# Side-chain edits in a minibinder against LpqH

The target is lipoprotein LpqH from Mycobacteriaceae.

Target sequence: MAAGAAVTIALLAGCSSPQPPTPPSAGVSINGGNALQTEAVECTQLQWSWTIDIGDTESGAKVNIDGSGQTPTATSVHIHNVGGFSGISSQGNGNADTRVSDQTFTITGTANGIDTDSARPASAQYKIVARC

Starting minibinder: DSEDIKQLIEIIINTLEFMKENNEEDEVIEFVEFVVKTFLNSSRYKELREIIKEVYKEFKKEIKKHDDEEEKRRALRRLAEKALKKLREFLKRQ

In silico complex, binder last:
């Protein structure tokens, strides 16, 4: 009973495929509307600081986070052309609340800027969820 | 309208200062292009539109002059300062 000689053809079929890493992703909501969902997310950490770049030159957001304290703090939020809105939130102009869990950043707040369609000043409530 | 113009100028000023202080010089041209696109066909803000078009023309010219990223970044910072000066002067006339 020499049934084992033909097994060599199947020899490398058992090479396991590594599980692909979960790609980064982000969502940006403006005034409760889902305005951007993308995998174009770049998260950069330098010491205690994080920069989260979302989207591209046409539509996106950039968040700078100071993680040096016990609670991460978004020091700046810049939204460009998302949901017809472009604006910023920084110290003294708008607001930001930051939470982080398992490399997912959730930033919520109010930004002041410009409504693209009307060309008028606007204040927008935003929510950014970014998984690095 | 007069209150809207003042608010728009202040928003643009605040955004340019924000990008300057956060070393986002590379994003300055994108913001200027957004502002141009937003106001290109607006009849409500004729004087502001002309300032923005002049600023945009200068930004395009400076971007083409520099291949080195650091030189480009320094030029964009200088242009942002110039734009801020023009916008602040316009705000005073309002």
């Amino acid at each position: 009973m020499a049934a084992g000689a033909a097994v060599t053809i199947a020899l490398l079929a058992g090479c396991s495929s590594p599980q692909p890493p979960t790609p980064p992703s982000a969502g940006v909501s403006i005034n409760g509307g889902n305005a951007l969902q993308t995998e174009a997310v770049e998260c950069t950490q330098l010491q205690w600081s994080w920069t989260i770049d979302i989207g591209d030159t046409e539509s996106g957001a950039k968040v700078n986070i100071d993680g040096s304290g016990q609670t991460p703090t978004a020091t700046s939020v810049h939204i460009h052309n998302v949901g017809g809105f472009s604006g910023i939130s920084s110290q003294g102009n708008g607001n930001a609340d930051t939470r982080v869990s398992d490399q997912t950043f959730t930033i919520t707040g109010t930004a002041n800027g410009i409504d693209t369609d009307s060309a008028r000043p606007a204040s927008a409530q935003y929510k950014i969820v970014a998984r690095c | 309208d007069s209150e809207d113009i003042k608010q728009l100028i202040e928003i643009i000023i605040n955004t340019l200062e924000f990008m300057k202080e956060n070393n986002e010089e590379d994003e300055v041209i994108e913001f200027v292009e957004f502002v141009v696109k937003t106001f290109l066909n607006s009849s409500r803000y004729k004087e502001l539109r002309e300032i923005i078009k002049e600023v945009y023309k200068e930004f395009k010219k400076e971007i083409k002059k520099h291949d080195d990223e650091e030189e480009k970044r320094r030029a964009l910072r200088r242009l942002a300062e110039k734009a801020l000066k023009k916008l602040r002067e316009f705000l005073k006339r309002q």

All structures and binding effects described here are computational predictions, with no experimental measurement behind them.

## The two interface helices and their connecting loop

The first design, N22E+E27D, is predicted to bind far worse than the starting sequence. Originally, loop residue Asn22 grazes target Ser76, and Glu27 in helix 2 forms a salt bridge with target Lys62. The variant cannot be placed reliably, so contacts cannot explain the loss.

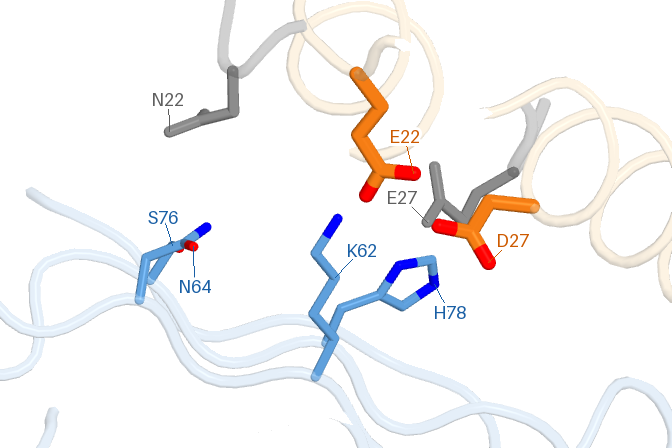
N22E+E27D is overlaid on the earlier pose near target Lys62 and Ser76, with old side chains gray, new ones orange and target residues blue. Throughout, dashed lines are the polar contacts of just the one model drawn; the text goes by what most predictions agree on, which may be fewer bonds.

E24W+T38W also comes out far behind in the prediction. Loop residue Glu24 rests against target Lys62, and Thr38 in helix 2 against target Thr116 and Ala119. Tryptophan may be too bulky at either site, but no dependable pose emerges to show this.

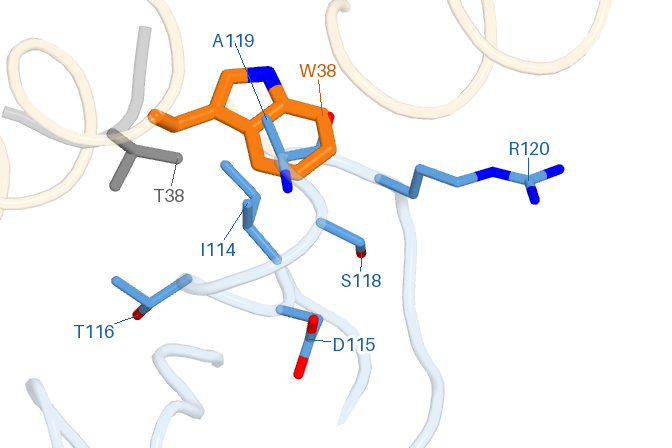
T38W is overlaid on the earlier pose near target Ile114, Thr116 and Ala119.

I11M+F18L, in helix 1, is expected to be a weaker binder. Ile11 originally meets target Gly113, Ile114 and Pro121, while Phe18 covers target Ser76, His78, Ile88 and Ser90. Both replacements remain hydrophobic, suggesting that shape matters, although the new binding mode is uncertain.

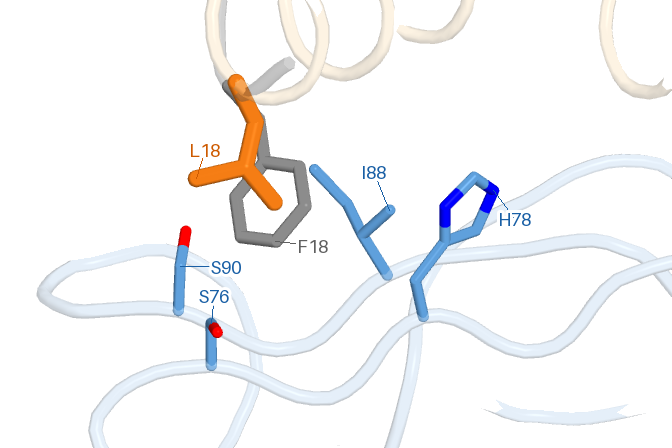
F18L is overlaid on the earlier pose beside target Ser76, His78, Ile88 and Ser90.

T15S+F34D is predicted to bind better and becomes the incumbent. In helix 1, Thr15 only brushes target Ile88, whereas Ser15 hydrogen-bonds to target Asn93. In helix 2, Phe34 lies against target Ser86, Ile114 and Thr116; Asp34 instead hydrogen-bonds to target His78 and touches His80 and Ser86. A carboxylate plausibly suits this polar patch, though either edit could supply the gain.

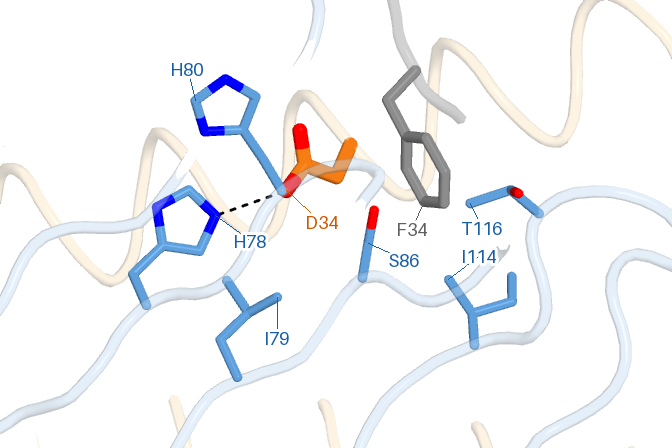
F34D is shown with target His78, His80, Ser86, Ile114 and Thr116.

## The target strands around Lys62 and Ile88

V28A is predicted to bind far worse than the incumbent. Both side chains at this helix 2 position merely skim target Ile88, yet binder Phe18, Glu24 and Glu27 lose contact with target Ser76, Asn64 and His78, respectively. Valine may therefore hold its neighbours in place.

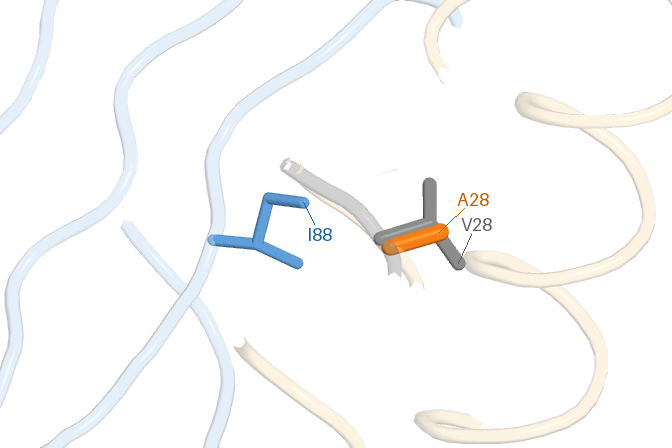
V28A is shown beside target Ile88.

E27K+V28I comes out behind in the prediction. Lys27 trades the salt bridge to target Lys62 for one to target Asp53, but stays near Lys62, where repulsion is likely. Ile28 makes no persistent target contact. The pose shifts, and binder Ser15 loses its hydrogen bond.

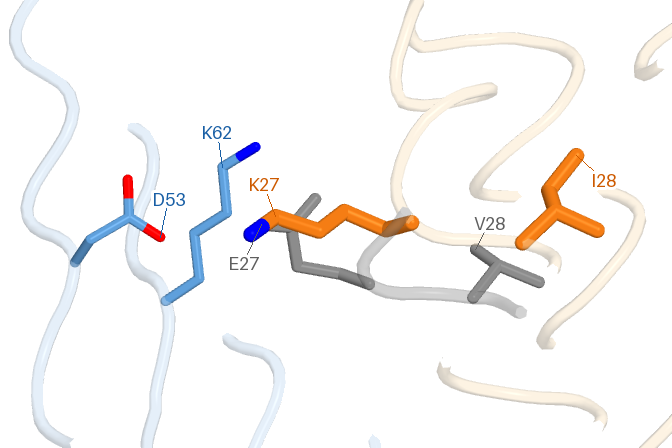
E27K+V28I is shown near target Asp53 and Lys62, with the old binder overlaid on the new pose.

N14L+E27D is expected to be a much weaker binder. Asn14 in helix 1 hydrogen-bonds to the backbone of target Gly92; leucine has no polar group to do so and leans on target Asn93. Asp27 retains the salt bridge to target Lys62. The lost backbone bond is a plausible cause, but the shorter acid cannot be excluded.

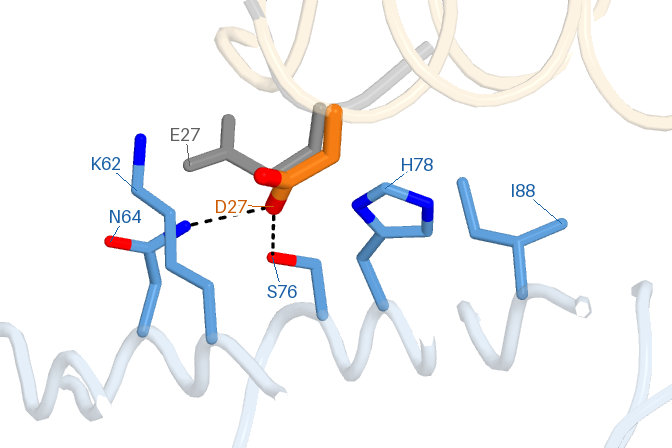
E27D is shown among target Lys62, Asn64, Ser76 and His78.

With E30V+F39Y, both in helix 2, predicted binding is far worse. Glu30 lightly touches target Lys62 and His78, whereas Val30 meets target His80. Tyr39 keeps the contact with target Ala119 but loses target Ile114, perhaps because its hydroxyl suits that nonpolar neighbour poorly. Hydrogen bonds from binder Ser15 and Glu24 also disappear.

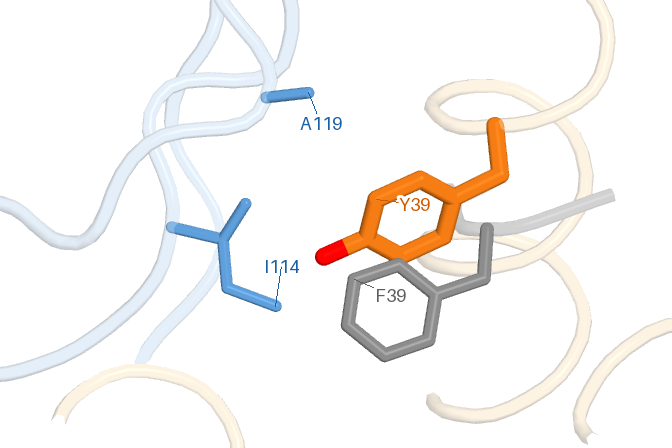
F39Y is shown with target Ile114 and Ala119.

I11Q+E27N falls behind the incumbent in the prediction. Gln11 still touches target Asn112 and Gly113, but its backbone no longer bonds to target Asn93. Asn27 replaces the salt bridge with hydrogen bonds to target Ser76 and the Lys62 backbone. Binder Asp26 and Glu30 now pair with that lysine, apparently without offsetting the losses, which include the bond from binder Ser15.

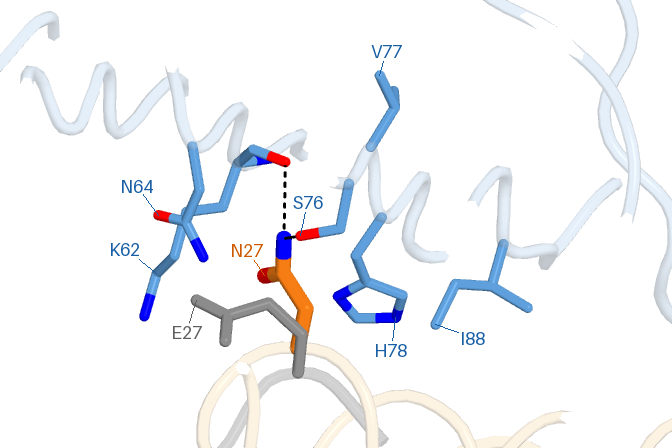
E27N is shown among target Lys62, Ser76, His78 and Ile88.

## The binding face of helix 2

T38V comes out ahead in the prediction and is carried forward. Valine meets the same target residues as threonine, Ile114, Thr116 and Ala119, but substitutes a methyl for the hydroxyl, which probably suits this largely nonpolar patch. At target Ala119, binder Tyr45 gains a hydrogen bond to the backbone while binder Phe39 loses contact.

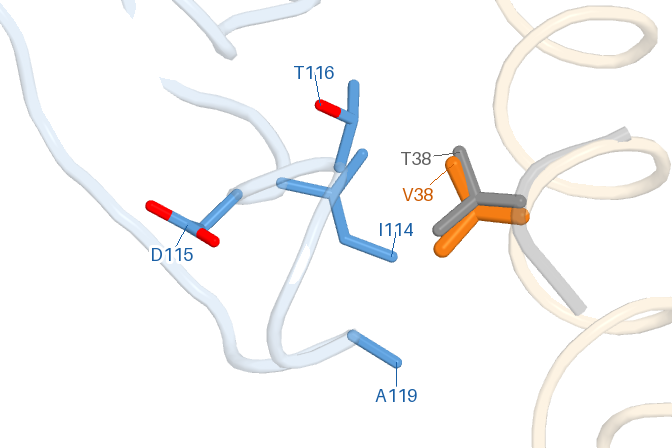
T38V is shown against target Ile114, Thr116 and Ala119.

Q7K+D34E is predicted to bind far worse. Position 7 in helix 1 touches target Pro121 before and after. Glu34 keeps the incumbent's hydrogen bonds to target His78 and His80 and adds one to Ser86, but binder Ile11 and Asn14 lose theirs to target Asn93 and Gly92. The longer acid may satisfy its local partners at the expense of helix 1.

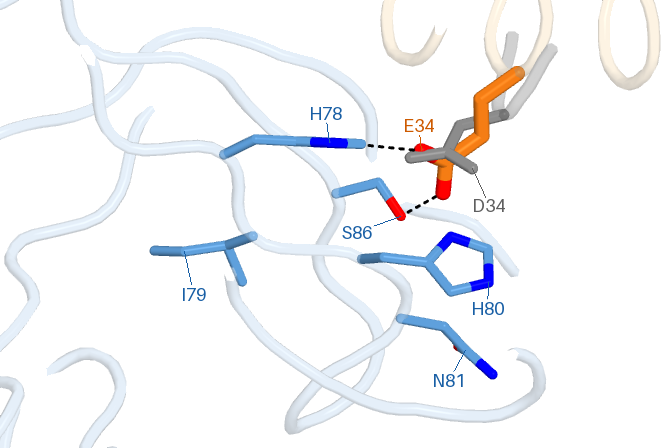
D34E is shown with target His78, His80 and Ser86.

E27V+R77H is expected to be a stronger binder and becomes the incumbent. Val27 gives up the salt bridge and nestles among target Lys62, Ser76, His78 and Ile88, while binder Glu30 takes over the pairing with that lysine. Position 77 in helix 4 has no lasting target contact in either form. Nonpolar packing at 27 is thus the likelier explanation, though it is not tested alone.

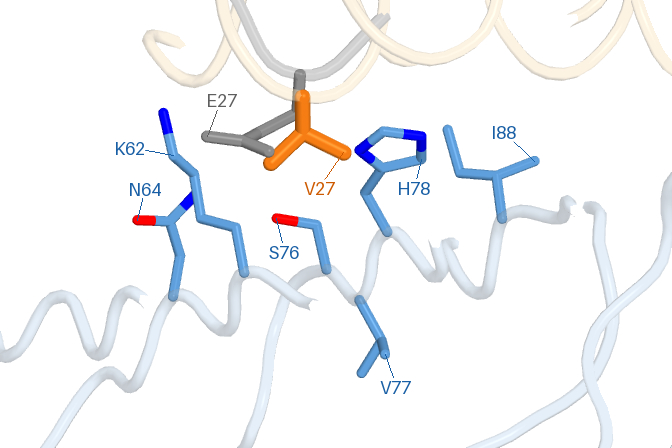
E27V is shown among target Lys62, Ser76, His78 and Ile88.

## The target loop from Gly113 to Pro121

D4R+V28E comes out far behind in the prediction, and its placement is unresolved. Asp4 in helix 1 forms a salt bridge with target Arg120, which arginine would probably repel. Glu28 introduces charge where valine may support the binder's own packing. Either could be responsible.

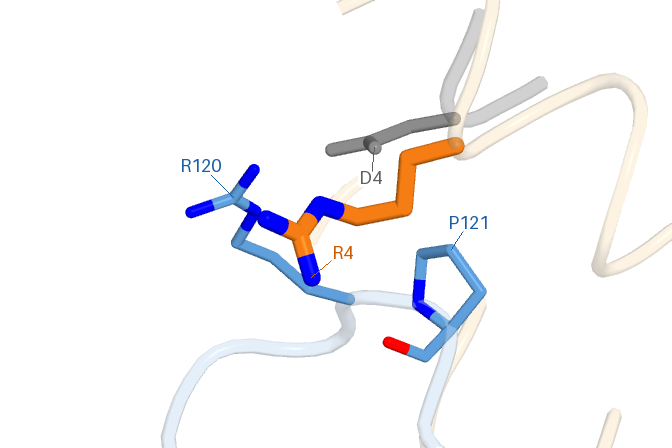
D4R is overlaid on the earlier pose beside target Arg120 and Pro121.

V38Y is predicted to bind worse. Tyrosine retains target Ile114 and Thr116 and reaches Asn81, but leaves Ala119. Binder Leu8 and Phe39 both lose target Ile114, and Leu8 also loses target Pro121, suggesting that the large ring displaces neighbouring hydrophobic contacts.

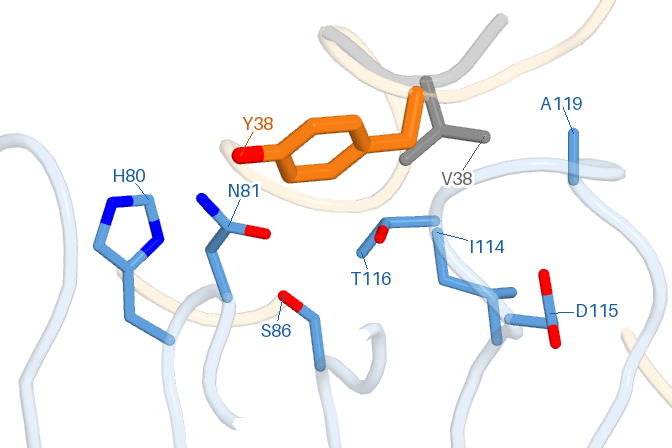
V38Y is shown with target Asn81, Ile114, Thr116 and Ala119.

L8I+I11N is expected to be a weaker binder. Ile8 preserves leucine's contacts with target Ile114 and Pro121. Asn11 hydrogen-bonds to target Asn93 and the Asn112 backbone but leaves Gly113, and binder Asn14 parts from target Gly92. Polar bonds may be a poor substitute for the fit of Ile11.

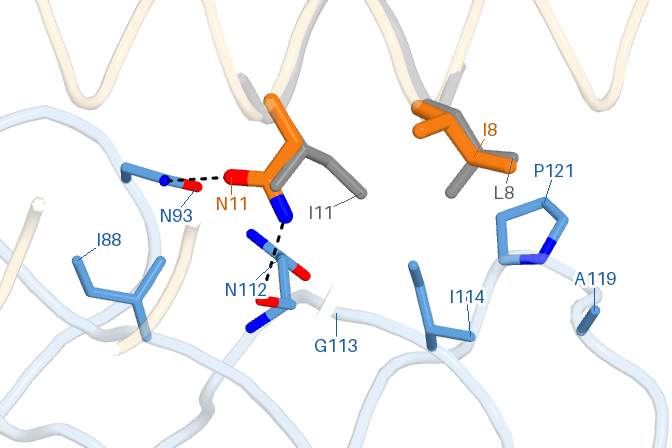
L8I+I11N is shown near target Asn93, Asn112, Ile114 and Pro121.

## The rim of the interface

Q7K+E21N comes out about level in the prediction, and the incumbent stays. Lys7 touches target Pro121 as glutamine does, and position 21 in helix 1 has no steady partner either way. This tolerance points to D34E as the likelier liability in Q7K+D34E.

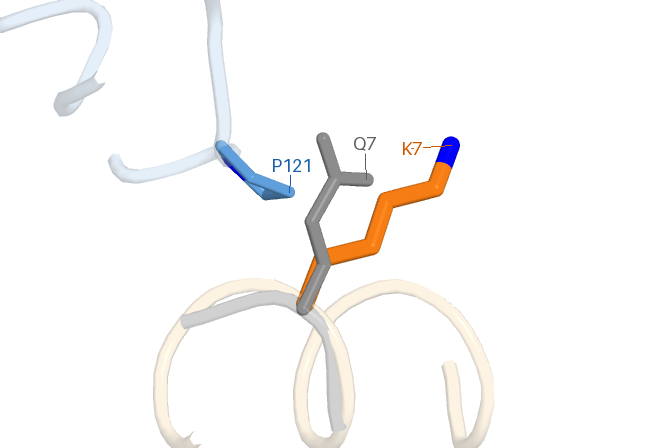
Q7K is shown beside target Pro121.

M19L+N41R is predicted to bind about as well and is not retained. Neither methionine nor leucine at 19 in helix 1 engages the target consistently. Arg41 in helix 2, unlike asparagine, hydrogen-bonds to the backbone of target Thr116, without evident benefit.

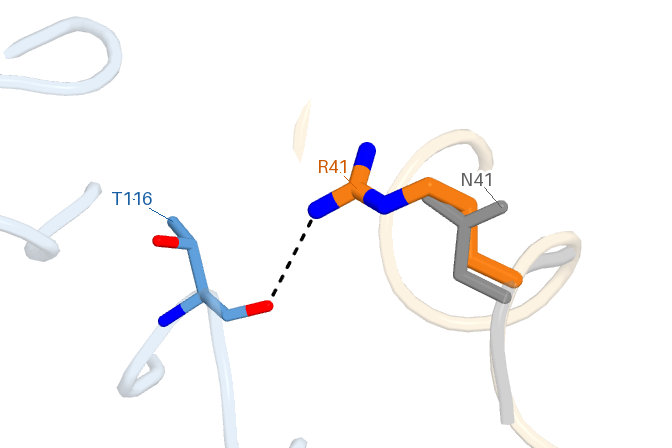
N41R is shown beside target Thr116.

E24K+S42K, both in loops, leaves predicted binding essentially unchanged and is set aside. Glu24 hydrogen-bonds to target Thr75 and Ser76; Lys24 touches both but bonds only to Thr75. Ser42 grazes target Ala119, whereas Lys42 bonds to the backbone of target Asp117. Lost hydrogen bonds from binder Ile11 and Asn14 may cancel any gain.

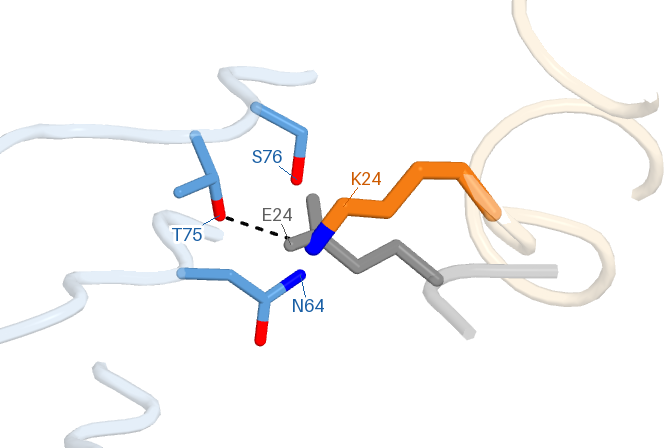
E24K, from the paired design, is shown with target Asn64, Thr75 and Ser76.

E24K alone is also expected to be a comparable binder, so the incumbent stands. Lys24 again keeps the bond to target Thr75, while binder Asn14 and Val27 lose some packing. The sign of the charge at 24 appears to matter little.

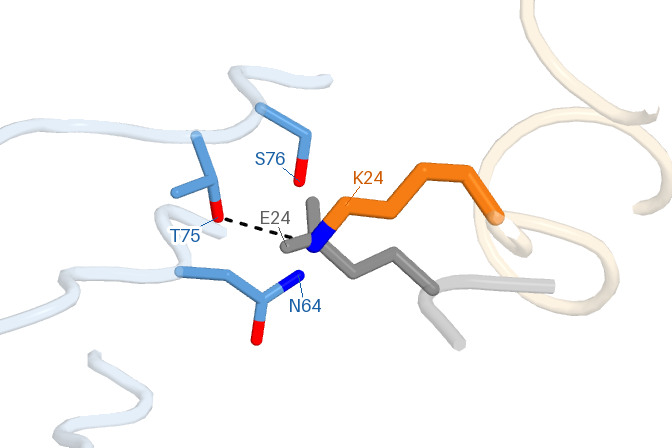
E24K alone is shown with target Asn64, Thr75 and Ser76.

## The interface as a whole

The best design carries T15S+E27V+F34D+T38V+R77H and is predicted to bind far better than the start, with a confidently modelled interface.

Final sequence: DSEDIKQLIEIIINSLEFMKENNEEDVVIEFVEDVVKVFLNSSRYKELREIIKEVYKEFKKEIKKHDDEEEKRRALHRLAEKALKKLREFLKRQ

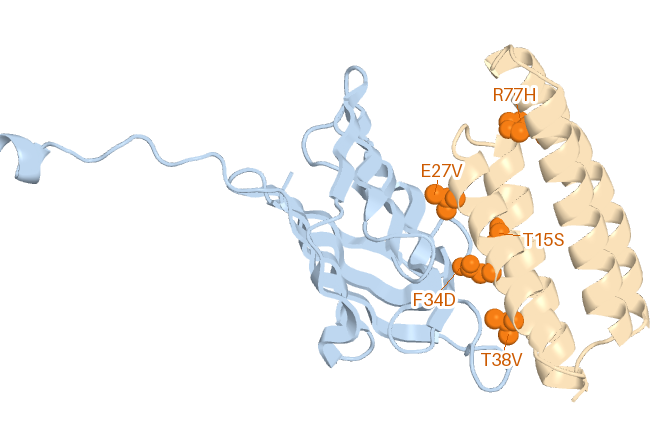
The final complex shows the target in pale blue and the binder in pale orange, with side chains that differ from the start as orange spheres.

On binder helix 2, the predictions favor compact nonpolar side chains at 27 and 38, facing target Ile88 and Ile114, and a short acid at 34 for target His78 and His80. Binder Glu30 pairs with target Lys62, and binder Phe31 covers target His78 and Ile88. On helix 1, they favor hydrophobic Leu8, Ile11 and Phe18, polar Asn14 and Ser15 for target Gly92 and Asn93, and an acid at 4 opposite target Arg120. Among the retained edits, only T38V is tested alone.

The predictions argue against a large aromatic at binder position 38 and against trimming Val28, despite its slight target contact. Less directly, paired edits disfavor a longer acid at 34, polar side chains at 11, and positive charge at 4 or 27. Extra hydrogen bonds bring no predicted advantage when helix 1 loses its own bonds to target Gly92 or Asn93.